# Substitutions in an antibody Fv against alkylmercury lyase

Target, bacterial alkylmercury lyase: MIEFQYFNDCPNASTTLNNLKTLIKKNVININEVKIVEIESPEDAAKLNFQGSPTILINGIDIYTGEIPDNTNFSCRYYLFDGKRTGIMSEEYIKLKYEEYKIKQK

Starting Fv, numbered sequentially along each chain: VH: QVQLVQSGSEVKKPGASVKVSCKASGYTSDDSITSWVRQAPGQGLEWMGWIGKADGNSKYGNNLQGRVTVTTDTSTATAYMEVRSLTSDDTAVYYCARGGEGLPGTTFAVWGQGTLVTVSS VL: DVVMTQSPLSLPVTLGQPASISCRSSQSPPELDIKTYANWFQQRPGQSPRRLIYKDSKRDSGVPDRFSGSGSGTTFTLKISRVEAEDVGIYYCMQIHDGVYTFGQGTKVEIK

Folding the sequences together gives this model.
């Protein structure tokens, strides 16, 4: 189960979602495995331990940290990839983590 | 308390470039997206593009045919918008806009005062 | 490309009467996508635009409660329950699709 969590007003969220959709189009990921969750309030963010927008969880594990979220961040999220700060998770990174966690979930 | 202050009006000749600045003040965090919108005399609002200060990511409207560059200077909390190869059709008031304090967002909660750019031969 | 179509483009109203502005998006939301919302802006004569409504129906801080927004599917509405003289100006809807911001053409509200 892949969960895509976002705030509506974070424009990097749509770019990351499009990268995820590309993997669906390529039949790497089945659309039935994907759930999209809008974070509409700080209360919702706290209930979900939301890590900022966008966040991708695979079976409850944050694909950037490799950990189950245990704190809350109510902002647009930024990642560090190859020394570069970005709000976008690439198609290649999402695919790598999907395959890694799919193998481990046996 | 939160403000966007833009540079003053400019008069340009066709073929020149213009660069408008937008300085943010009163914000405790500077991670929001700055957008640029223009309005020709008597016309509607036209989105031009946005720049993310934290990652430098940007996106542009298709209507300007690659003539627009948006940039940011994090050390001065200032965003910039440049239009190259100006024509008289680029005469407009140029606005910057960004989200307010609180939840993240770029739905134009705060607007600059506008910068008139006049392109005349 | 998404087009936002406003109706009417000109709206003369009687002071104290209701006004209604419609905005229609050319794009239906896909099955798997970020939820899209209408945002509404007021531009008084000679002023910068001001956000009135975001997320279809949420009033921005300091916006009078005579302004309300609603939306369903691809059609969105801004209502002014009782128009006041200060409400004269141009009203714009806006949506964000895939990081692209699209304004409607504007609706000019004036007292007749």
């Amino acid at each position: 189960m892949i969960e895509f969590q976002y705030f509506n007003d974070c424009p990097n969220a749509s770019t990351t979602l499009n990268n995820l959709k590309t993997l669906i189009k390529k039949n790497v990921i089945n659309i039935n495995e994907v759930k999209i969750v809008e974070i509409e309030s700080p209360e919702d963010a706290a209930k979900l331990n939301f890590q900022g927008s966008p966040t991708i969880l695979i079976n409850g594990i944050d694909i950037y940290t490799g950990e189950i979220p245990d704190n809350t961040n109510f902002s647009c999220r930024y990642y560090l990839f190859d020394g570069k700060r970005t709000g976008i998770m690439s198609e290649e990174y999402i695919k790598l983590k999907y395959e890694e966690y799919k193998i481990k979930q046996k | 308390q939160v403000q966007l202050v833009q540079s003053g009006s400019e008069v340009k000749k066709p073929g020149a470039s213009v660069k408008v600045s937008c300085k943010a003040s009163g914000y405790t965090s500077d991670d929001s997206i700055t957008s640029w919108v223009r309005q020709a005399p008597g016309q509607g609002l036209e989105w031009m593009g946005w720049i993310g200060k934290a990652d430098g990511n940007s996106k542009y409207g298709n209507n300007l045919q690659g003539r627009v560059t948006v940039t940011t200077d994090t050390s001065t909390a200032t965003a910039y918008m440049e239009v190259r190869s100006l024509t008289s059709d680029d005469t407009a008031v140029y606005y910057c806009a960004r989200g307010g304090e609180g939840l993240p967002g770029t739905t134009f909660a705060v607007w600059g005062q506008g910068t008139l750019v006049t392109v005349s031969s | 490309d998404v087009v936002m179509t406003q109706s009417p483009l000109s709206l003369p109203v009687t002071l104290g009467q209701p006004a209604s502005i419609s905005c229609r998006s050319s794009q239906s939301p896909p099955e798997l996508d970020i939820k899209t919302y209408a945002n509404w802006f007021q531009q008084r004569p000679g002023q910068s635009p001001r956000r009135l409504i975001y997320k279809d129906s949420k009033r921005d801080s300091g916006v009078p409660d005579r302004f309300s927004g609603s939306g369903s599917g691809t059609t969105f509405t801004l209502k002014i329950s009782r128009v006041e003289a200060e409400d004269v100006g141009i009203y714009y809807c806006m949506q964000i699709h895939d990081g692209v911001y699209t304004f409607g053409q504007g609706t000019k509200v004036e007292i007749k």

All structures and changes in binding described here are computed predictions, not measurements.

## Heavy-chain P104D

The starting Fv is the first template. Its heavy-chain P104, in CDR-H3, rests against target F7, F74 and S75. With P104D, predicted binding stays about where it was.

The aspartate only grazes target D9, while heavy-chain D31 picks up target C76 and heavy-chain L103 picks up target F7. These contacts may make up for the proline's. The template is unchanged.

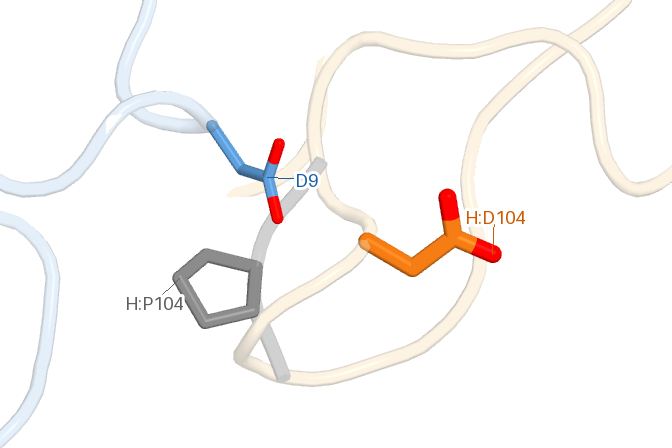
Heavy-chain P104D near target D9, with the old binder overlaid on the new pose, the old side chain gray, the new one orange and target residues blue. The close-ups each come from a single predicted structure, whose polar contacts are dashed; a bond that most other predictions lack is treated as absent in the text.

## Light-chain K35F

Light-chain K35, in CDR-L1, hydrogen-bonds through its backbone to target Y6 and N8. On this prediction, K35F would weaken binding.

The phenylalanine lies against target Y6, A13, S14 and L17, and light-chain K55 and D98 gain contacts. However, heavy-chain D55 and N57 lose their hydrogen bonds to target N12, and light-chain L32 loses its bond to target K21. Accommodating the ring probably shifts the wider interface, and K35 stays.

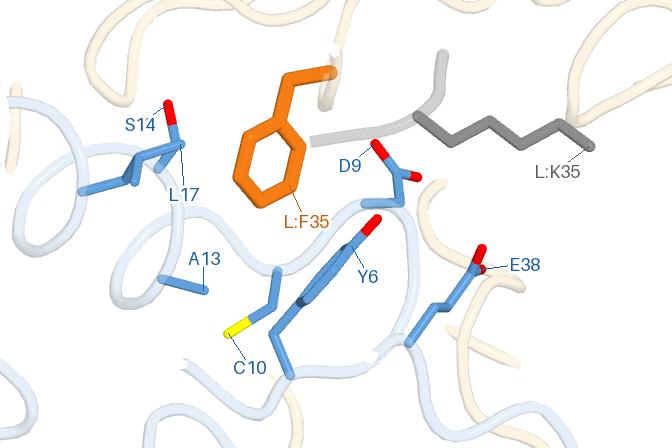
Light-chain K35F with target Y6, A13, S14 and L17.

## Heavy-chain I33Y + N57Q + P104I

In the heavy chain, I33 of CDR-H1 touches target P11, N57 of CDR-H2 hydrogen-bonds to target N12, and P104 meets target F7, F74 and S75. Computed against the template, I33Y + N57Q + P104I is roughly neutral for binding.

The tyrosine keeps target P11 and hydrogen-bonds to N12, which the glutamine now only skims. The isoleucine meets target S41, P42 and F74, and the heavy-chain T106 backbone bonds to target D9. Gains and losses seem to cancel, and none of the three is kept.

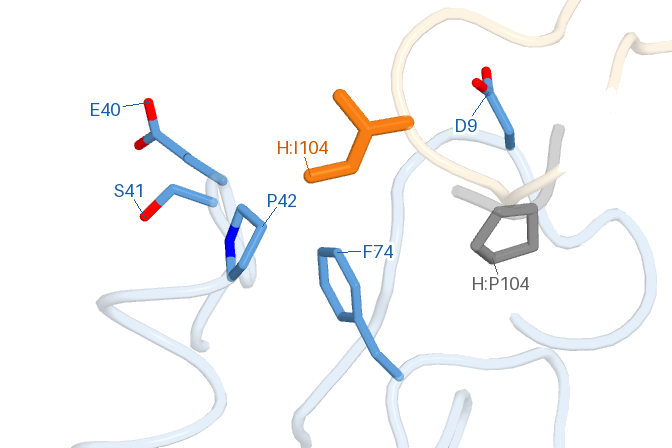
Heavy-chain P104I with target S41, P42 and F74, the old binder overlaid on the new pose.

## Heavy-chain G105S

Heavy-chain G105, in CDR-H3, makes only glancing contact with target D9. In the model, G105S leaves the binder about as sticky as before.

The serine brushes target F7. Heavy-chain T106 and T107 settle against target D9, and heavy-chain D31 against target Y78, but the hydrogen bonds to target N12 and the packing on S75 disappear. The exchange appears even, and G105 remains.

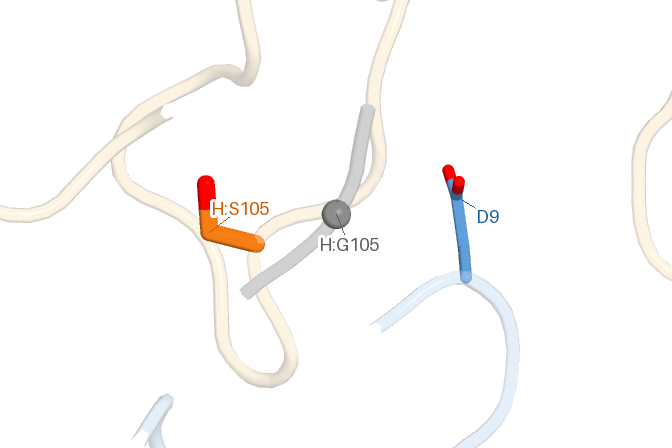
Heavy-chain G105S near target D9.

## Heavy-chain T107I

Heavy-chain T107, further along CDR-H3, also scarcely reaches target D9. Carrying T107I, the Fv is expected to bind much like the template.

The isoleucine presses against target D9, and heavy-chain D31 gains packing on target Y78. These additions are apparently too modest to matter, and the substitution is set aside.

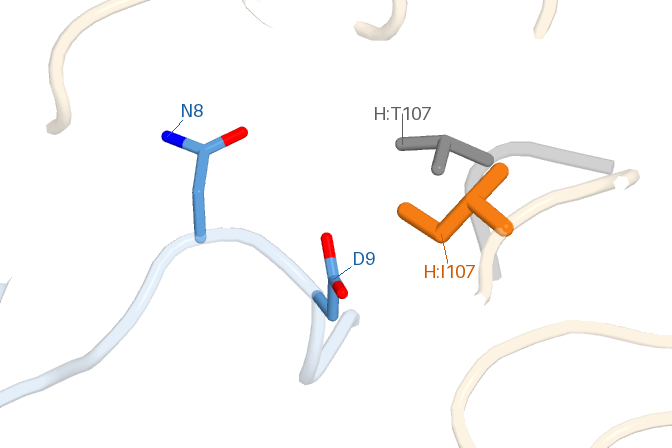
Heavy-chain T107I with target N8 and D9.

## Light-chain Y37T

Light-chain Y37, in CDR-L1, lies against target N8 and E38 and hydrogen-bonds to E38. In the prediction, the Y37T mutant performs far worse than the template.

No reliable bound structure emerges, so new contacts cannot be described. Threonine retains a hydroxyl, but probably lacks both the reach to bond with target E38 and the broad packing surface of the ring. The tyrosine stays.

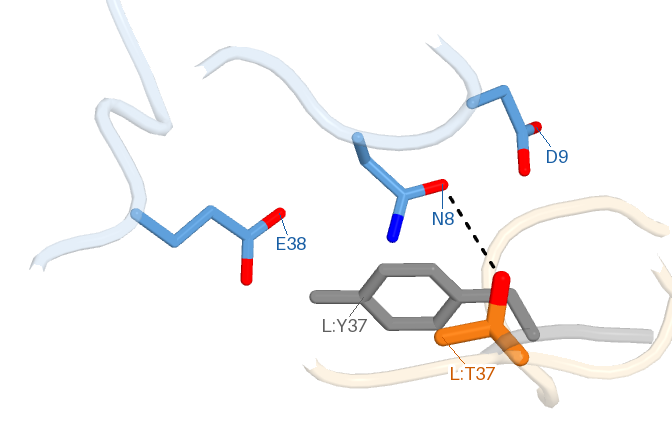
Light-chain Y37T with target N8, D9 and E38.

## Light-chain K55R

Light-chain K55, in CDR-L2, forms a salt bridge with target E38. If you make K55R, predicted binding holds roughly steady.

The arginine bridges both target E38 and E40, but light-chain D33 loses its salt bridge to target K21 and heavy-chain P104 leaves target S75. Either positive side chain seems to suit this acidic patch. The template keeps lysine.

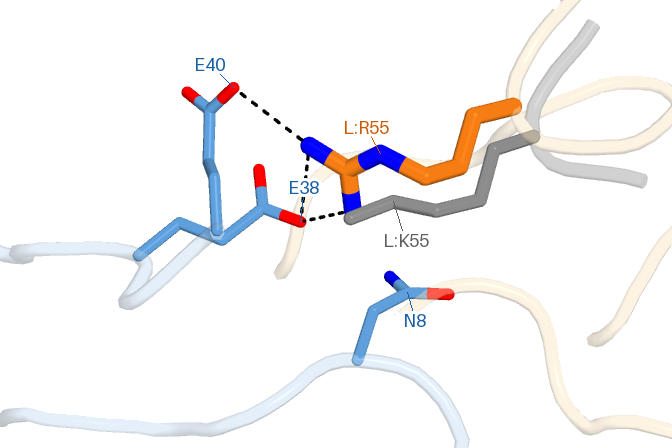
Light-chain K55R with target N8, E38 and E40.

## Heavy-chain D31E

Heavy-chain D31, in CDR-H1, hydrogen-bonds through its backbone to target Y78. On this prediction, D31E would make little difference to binding.

The longer glutamate retains only a faint contact with target Y78, which suggests that the original bond contributes little. The substitution is not kept.

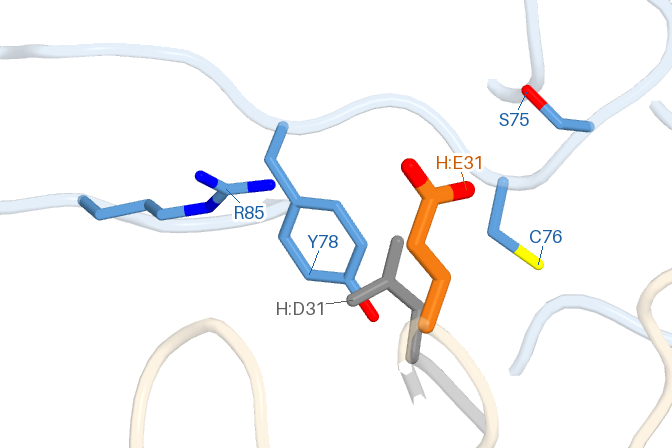
Heavy-chain D31E with target S75, C76, Y78 and R85.

## Heavy-chain G52L

Heavy-chain G52, in CDR-H2, has no consistent contact with the target. Computed against the template, G52L is positive for binding.

The leucine packs against target P11 and Y78. Heavy-chain D31 also gains packing on that tyrosine, while heavy-chain P104 leaves target S75. A nonpolar side chain probably fills space beside two rings that glycine leaves empty. This mutant becomes the template.

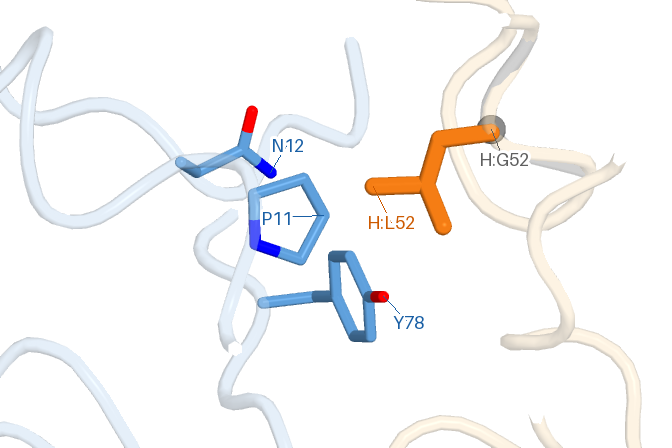
Heavy-chain G52L with target P11, N12 and Y78.

## Light-chain I34L

Light-chain I34, in CDR-L1, sits against target Y6 on a strand and A13, S14 and L17 on a helix. In the model, I34L makes the binder neither appreciably more nor less sticky.

Leucine keeps these partners and adds target F4, while heavy-chain D31 loses its packing on target Y78. The patch seems to accept either isomer. The template keeps isoleucine.

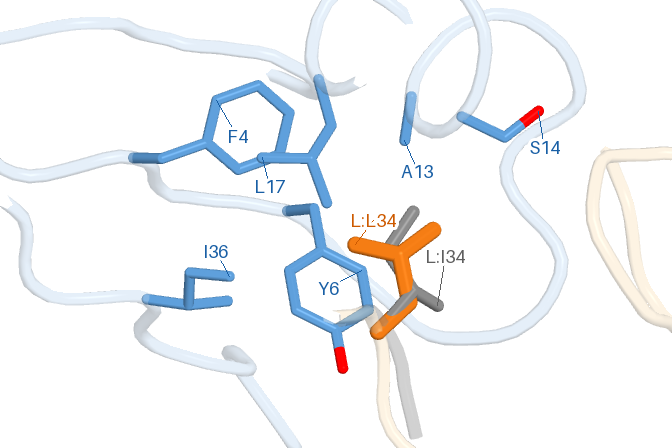
Light-chain I34L with target F4, Y6, A13, S14 and L17.

## Heavy-chain A54G

Heavy-chain A54, in CDR-H2, rests on target Y78. Carrying A54G, the Fv is expected to be a stronger binder than the template.

The glycine gives up that packing and forms a backbone hydrogen bond to target R85. Removing the methyl group may let the loop approach more closely or turn in a way that alanine disfavors. A54G joins G52L in the template.

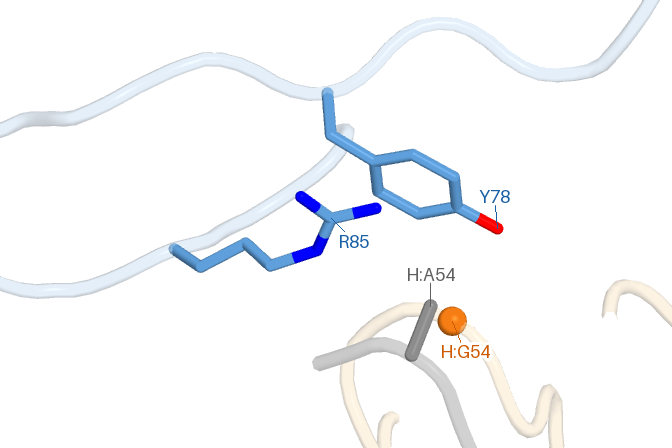
Heavy-chain A54G with target Y78 and R85.

## Heavy-chain D31N + light-chain L32I + Y37D

In the current template, heavy-chain D31 touches and hydrogen-bonds to target Y78. Light-chain L32, in CDR-L1, meets target I31, V34 and I36, and its backbone bonds to target K21. Light-chain Y37 holds target N8 and E38. In the prediction, the D31N + L32I + Y37D mutant performs far worse than the template.

The asparagine has no stable contact, and the isoleucine keeps the packing but loses the bond to target K21. The new aspartate bonds to target N8 but puts a negative charge beside E38. Repulsion and loss of the ring are plausible causes, consistent with Y37T, though the three effects cannot be separated. All are discarded.

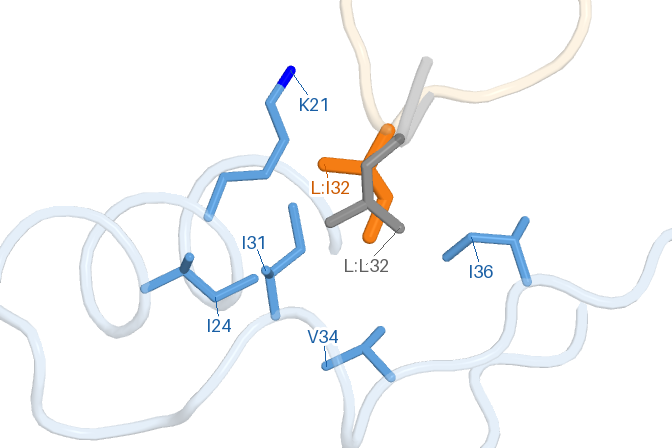
Light-chain L32I with target K21, I24, I31, V34 and I36.

## Heavy-chain L103R + T107L + light-chain G99N

Heavy-chain L103, in CDR-H3, has no lasting target contact, whereas heavy-chain T107 now packs against target D9 and bonds to it through backbone and side chain. Light-chain G99, in CDR-L3, grazes target S14. With L103R + T107L + G99N, predicted binding goes up.

The arginine only skims target F7, D9, P42 and F74. The leucine keeps the packing and backbone bond at target D9, and the asparagine rests on target P11 and bonds to its backbone. Light-chain D98 gains a hydrogen bond to target S14, while light-chain L32 leaves target V34. The added CDR-L3 contacts with the target helix may explain the gain, but no substitution is tested alone. All three enter the template.

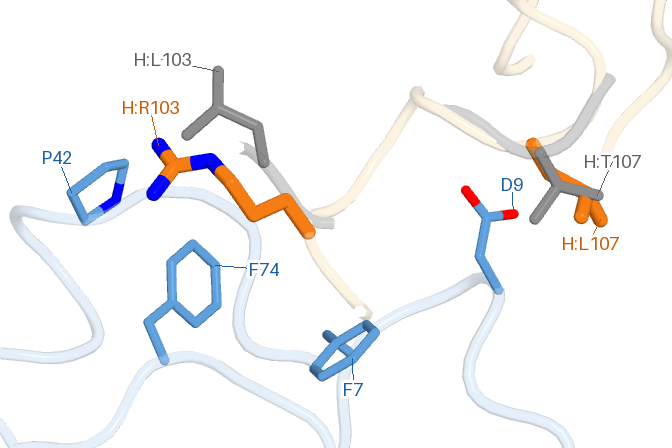
Heavy-chain L103R + T107L with target F7, D9, P42 and F74.

## Heavy-chain G102R

Heavy-chain G102, in CDR-H3, lightly brushes target F7, F74, S75 and C76. On this prediction, G102R would leave binding much the same.

The arginine finds no steady partner. Heavy-chain R103 gains packing on target F7 and S75, perhaps offsetting the hydrogen bonds lost from heavy-chain L107 to target D9 and from light-chain D98 to target S14. The glycine remains.

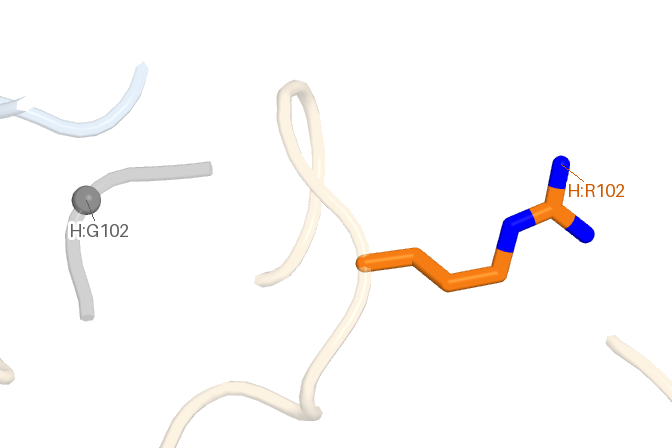
Heavy-chain G102R, with the old binder overlaid on the new pose and no target residue near enough to draw.

## Light-chain L32M

Light-chain L32 now touches target I31 and I36 and retains its backbone bond to target K21. Computed against the template, L32M is essentially flat for binding.

Methionine preserves these contacts and extends to target I24 and V34. The cost of ordering a more flexible side chain may cancel the wider packing. Leucine is retained.

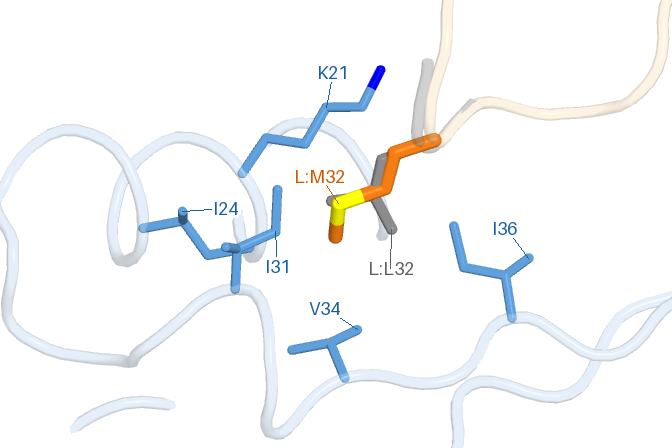
Light-chain L32M with target K21, I24, I31, V34 and I36.

## Light-chain D33E + I34L + Y37R

In light-chain CDR-L1, D33 forms a salt bridge with target K21, I34 meets target Y6, A13, S14 and L17, and Y37 engages target N8 and E38. In the model, D33E + I34L + Y37R renders the binder less sticky toward the target.

The glutamate keeps its bridge, the leucine adds target F4, and the arginine touches target N8 and pairs with E38 and E40. Despite further gains elsewhere, heavy-chain L52 leaves target P11, and heavy-chain G105 and T106 lose their backbone bonds to target D9. Because I34L alone is neutral in an earlier template, replacing the tyrosine is a likelier cause, although D33E may contribute. None is kept.

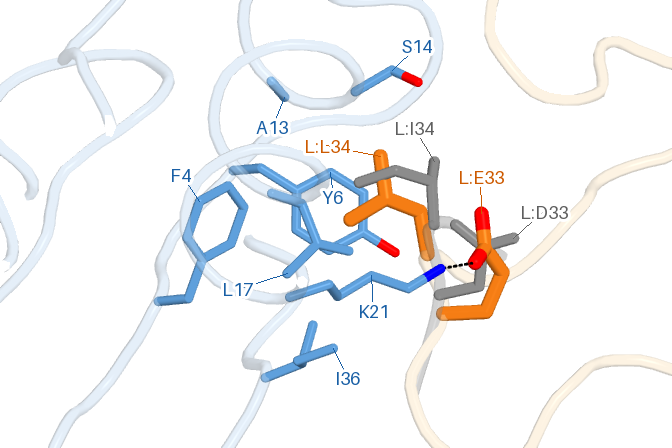
Light-chain D33E + I34L with target F4, Y6, A13, S14, L17 and K21.

## Heavy-chain D55I + light-chain D33E + K55Y

Heavy-chain D55, in CDR-H2, hydrogen-bonds to target N12 and the G87 backbone and lies against target Y78 and T86. Light-chain D33 pairs with target K21, and light-chain K55 with target E38 and E40. Carrying D55I + D33E + K55Y, the Fv is expected to be a far weaker binder than the template.

The isoleucine keeps only target Y78, the glutamate loses its salt bridge, and the tyrosine meets only target N8. Heavy-chain L52 and G54 also lose their respective contacts with target Y78 and R85. Removing polar anchors from both chains probably explains the drop, though each substitution's share is unknown. The template stands.

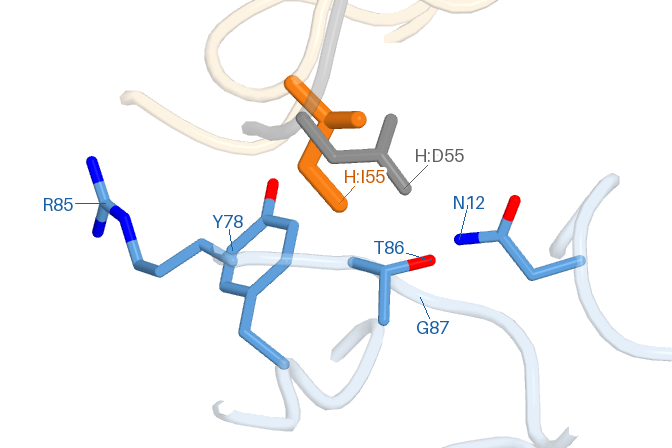
Heavy-chain D55I with target N12, Y78, R85, T86 and G87.

## Heavy-chain R103M

Heavy-chain R103 makes only marginal contact with target F7, D9, P42 and F74. In the prediction, the R103M mutant performs on par with the template.

Methionine settles against target P42, while light-chain K55 loses its salt bridge to target E40. A positive charge therefore seems unnecessary at heavy-chain position 103. The template keeps arginine.

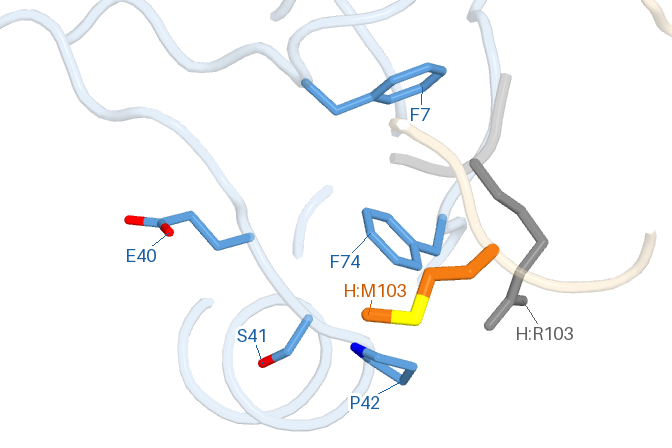
Heavy-chain R103M with target F7, E40, S41, P42 and F74.

## Heavy-chain G52L + A54G + L103R + T107L + light-chain G99N

The best design overall carries these five substitutions. It is predicted to bind far better than the starting Fv, and its interface is modelled with confidence.

Final Fv: VH: QVQLVQSGSEVKKPGASVKVSCKASGYTSDDSITSWVRQAPGQGLEWMGWILKGDGNSKYGNNLQGRVTVTTDTSTATAYMEVRSLTSDDTAVYYCARGGEGRPGTLFAVWGQGTLVTVSS VL: DVVMTQSPLSLPVTLGQPASISCRSSQSPPELDIKTYANWFQQRPGQSPRRLIYKDSKRDSGVPDRFSGSGSGTTFTLKISRVEAEDVGIYYCMQIHDNVYTFGQGTKVEIK

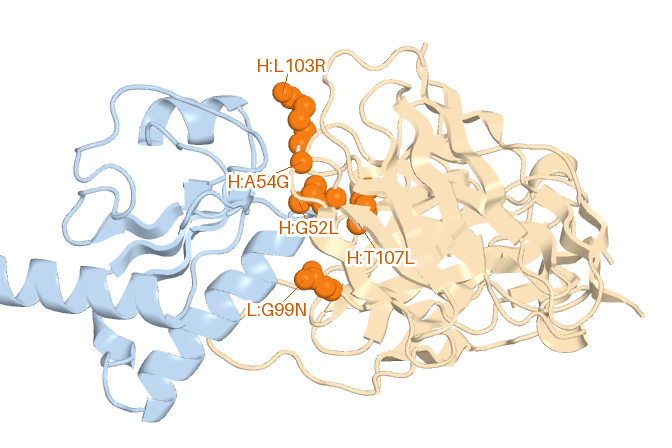
The whole final complex, with the target pale blue, the binder pale orange and side chains that differ from the start shown as orange spheres.

## What the target wants from a binder

Around target P11, N12 and Y78, the predictions favor nonpolar packing bordered by hydrogen bonds. Heavy-chain I33, W50 and L52 cover target P11, while heavy-chain D55 and N57 bond to target N12. The clearest preferences, each shown by a single substitution, are leucine over glycine at heavy-chain 52 and glycine over alanine at heavy-chain 54.

At target N8, E38 and E40, the predictions favor tyrosine at light-chain 37 and a positive side chain at light-chain 55. Aliphatic residues at light-chain 32 and 34 suit the target's nonpolar helix and strand surfaces, with light-chain D33 opposite target K21. The best design also bonds to target D9 through the backbone of heavy-chain 105 to 107, and to the target helix through polar light-chain D98 and N99. Side chains at heavy-chain 102 to 105 tolerate the changes tried.

The predictions argue against replacing light-chain Y37, especially with a short or acidic residue, against phenylalanine at light-chain 35, and against stripping several polar anchors together. Extra local contacts often bring no predicted gain, particularly when they cost hydrogen bonds elsewhere in the interface.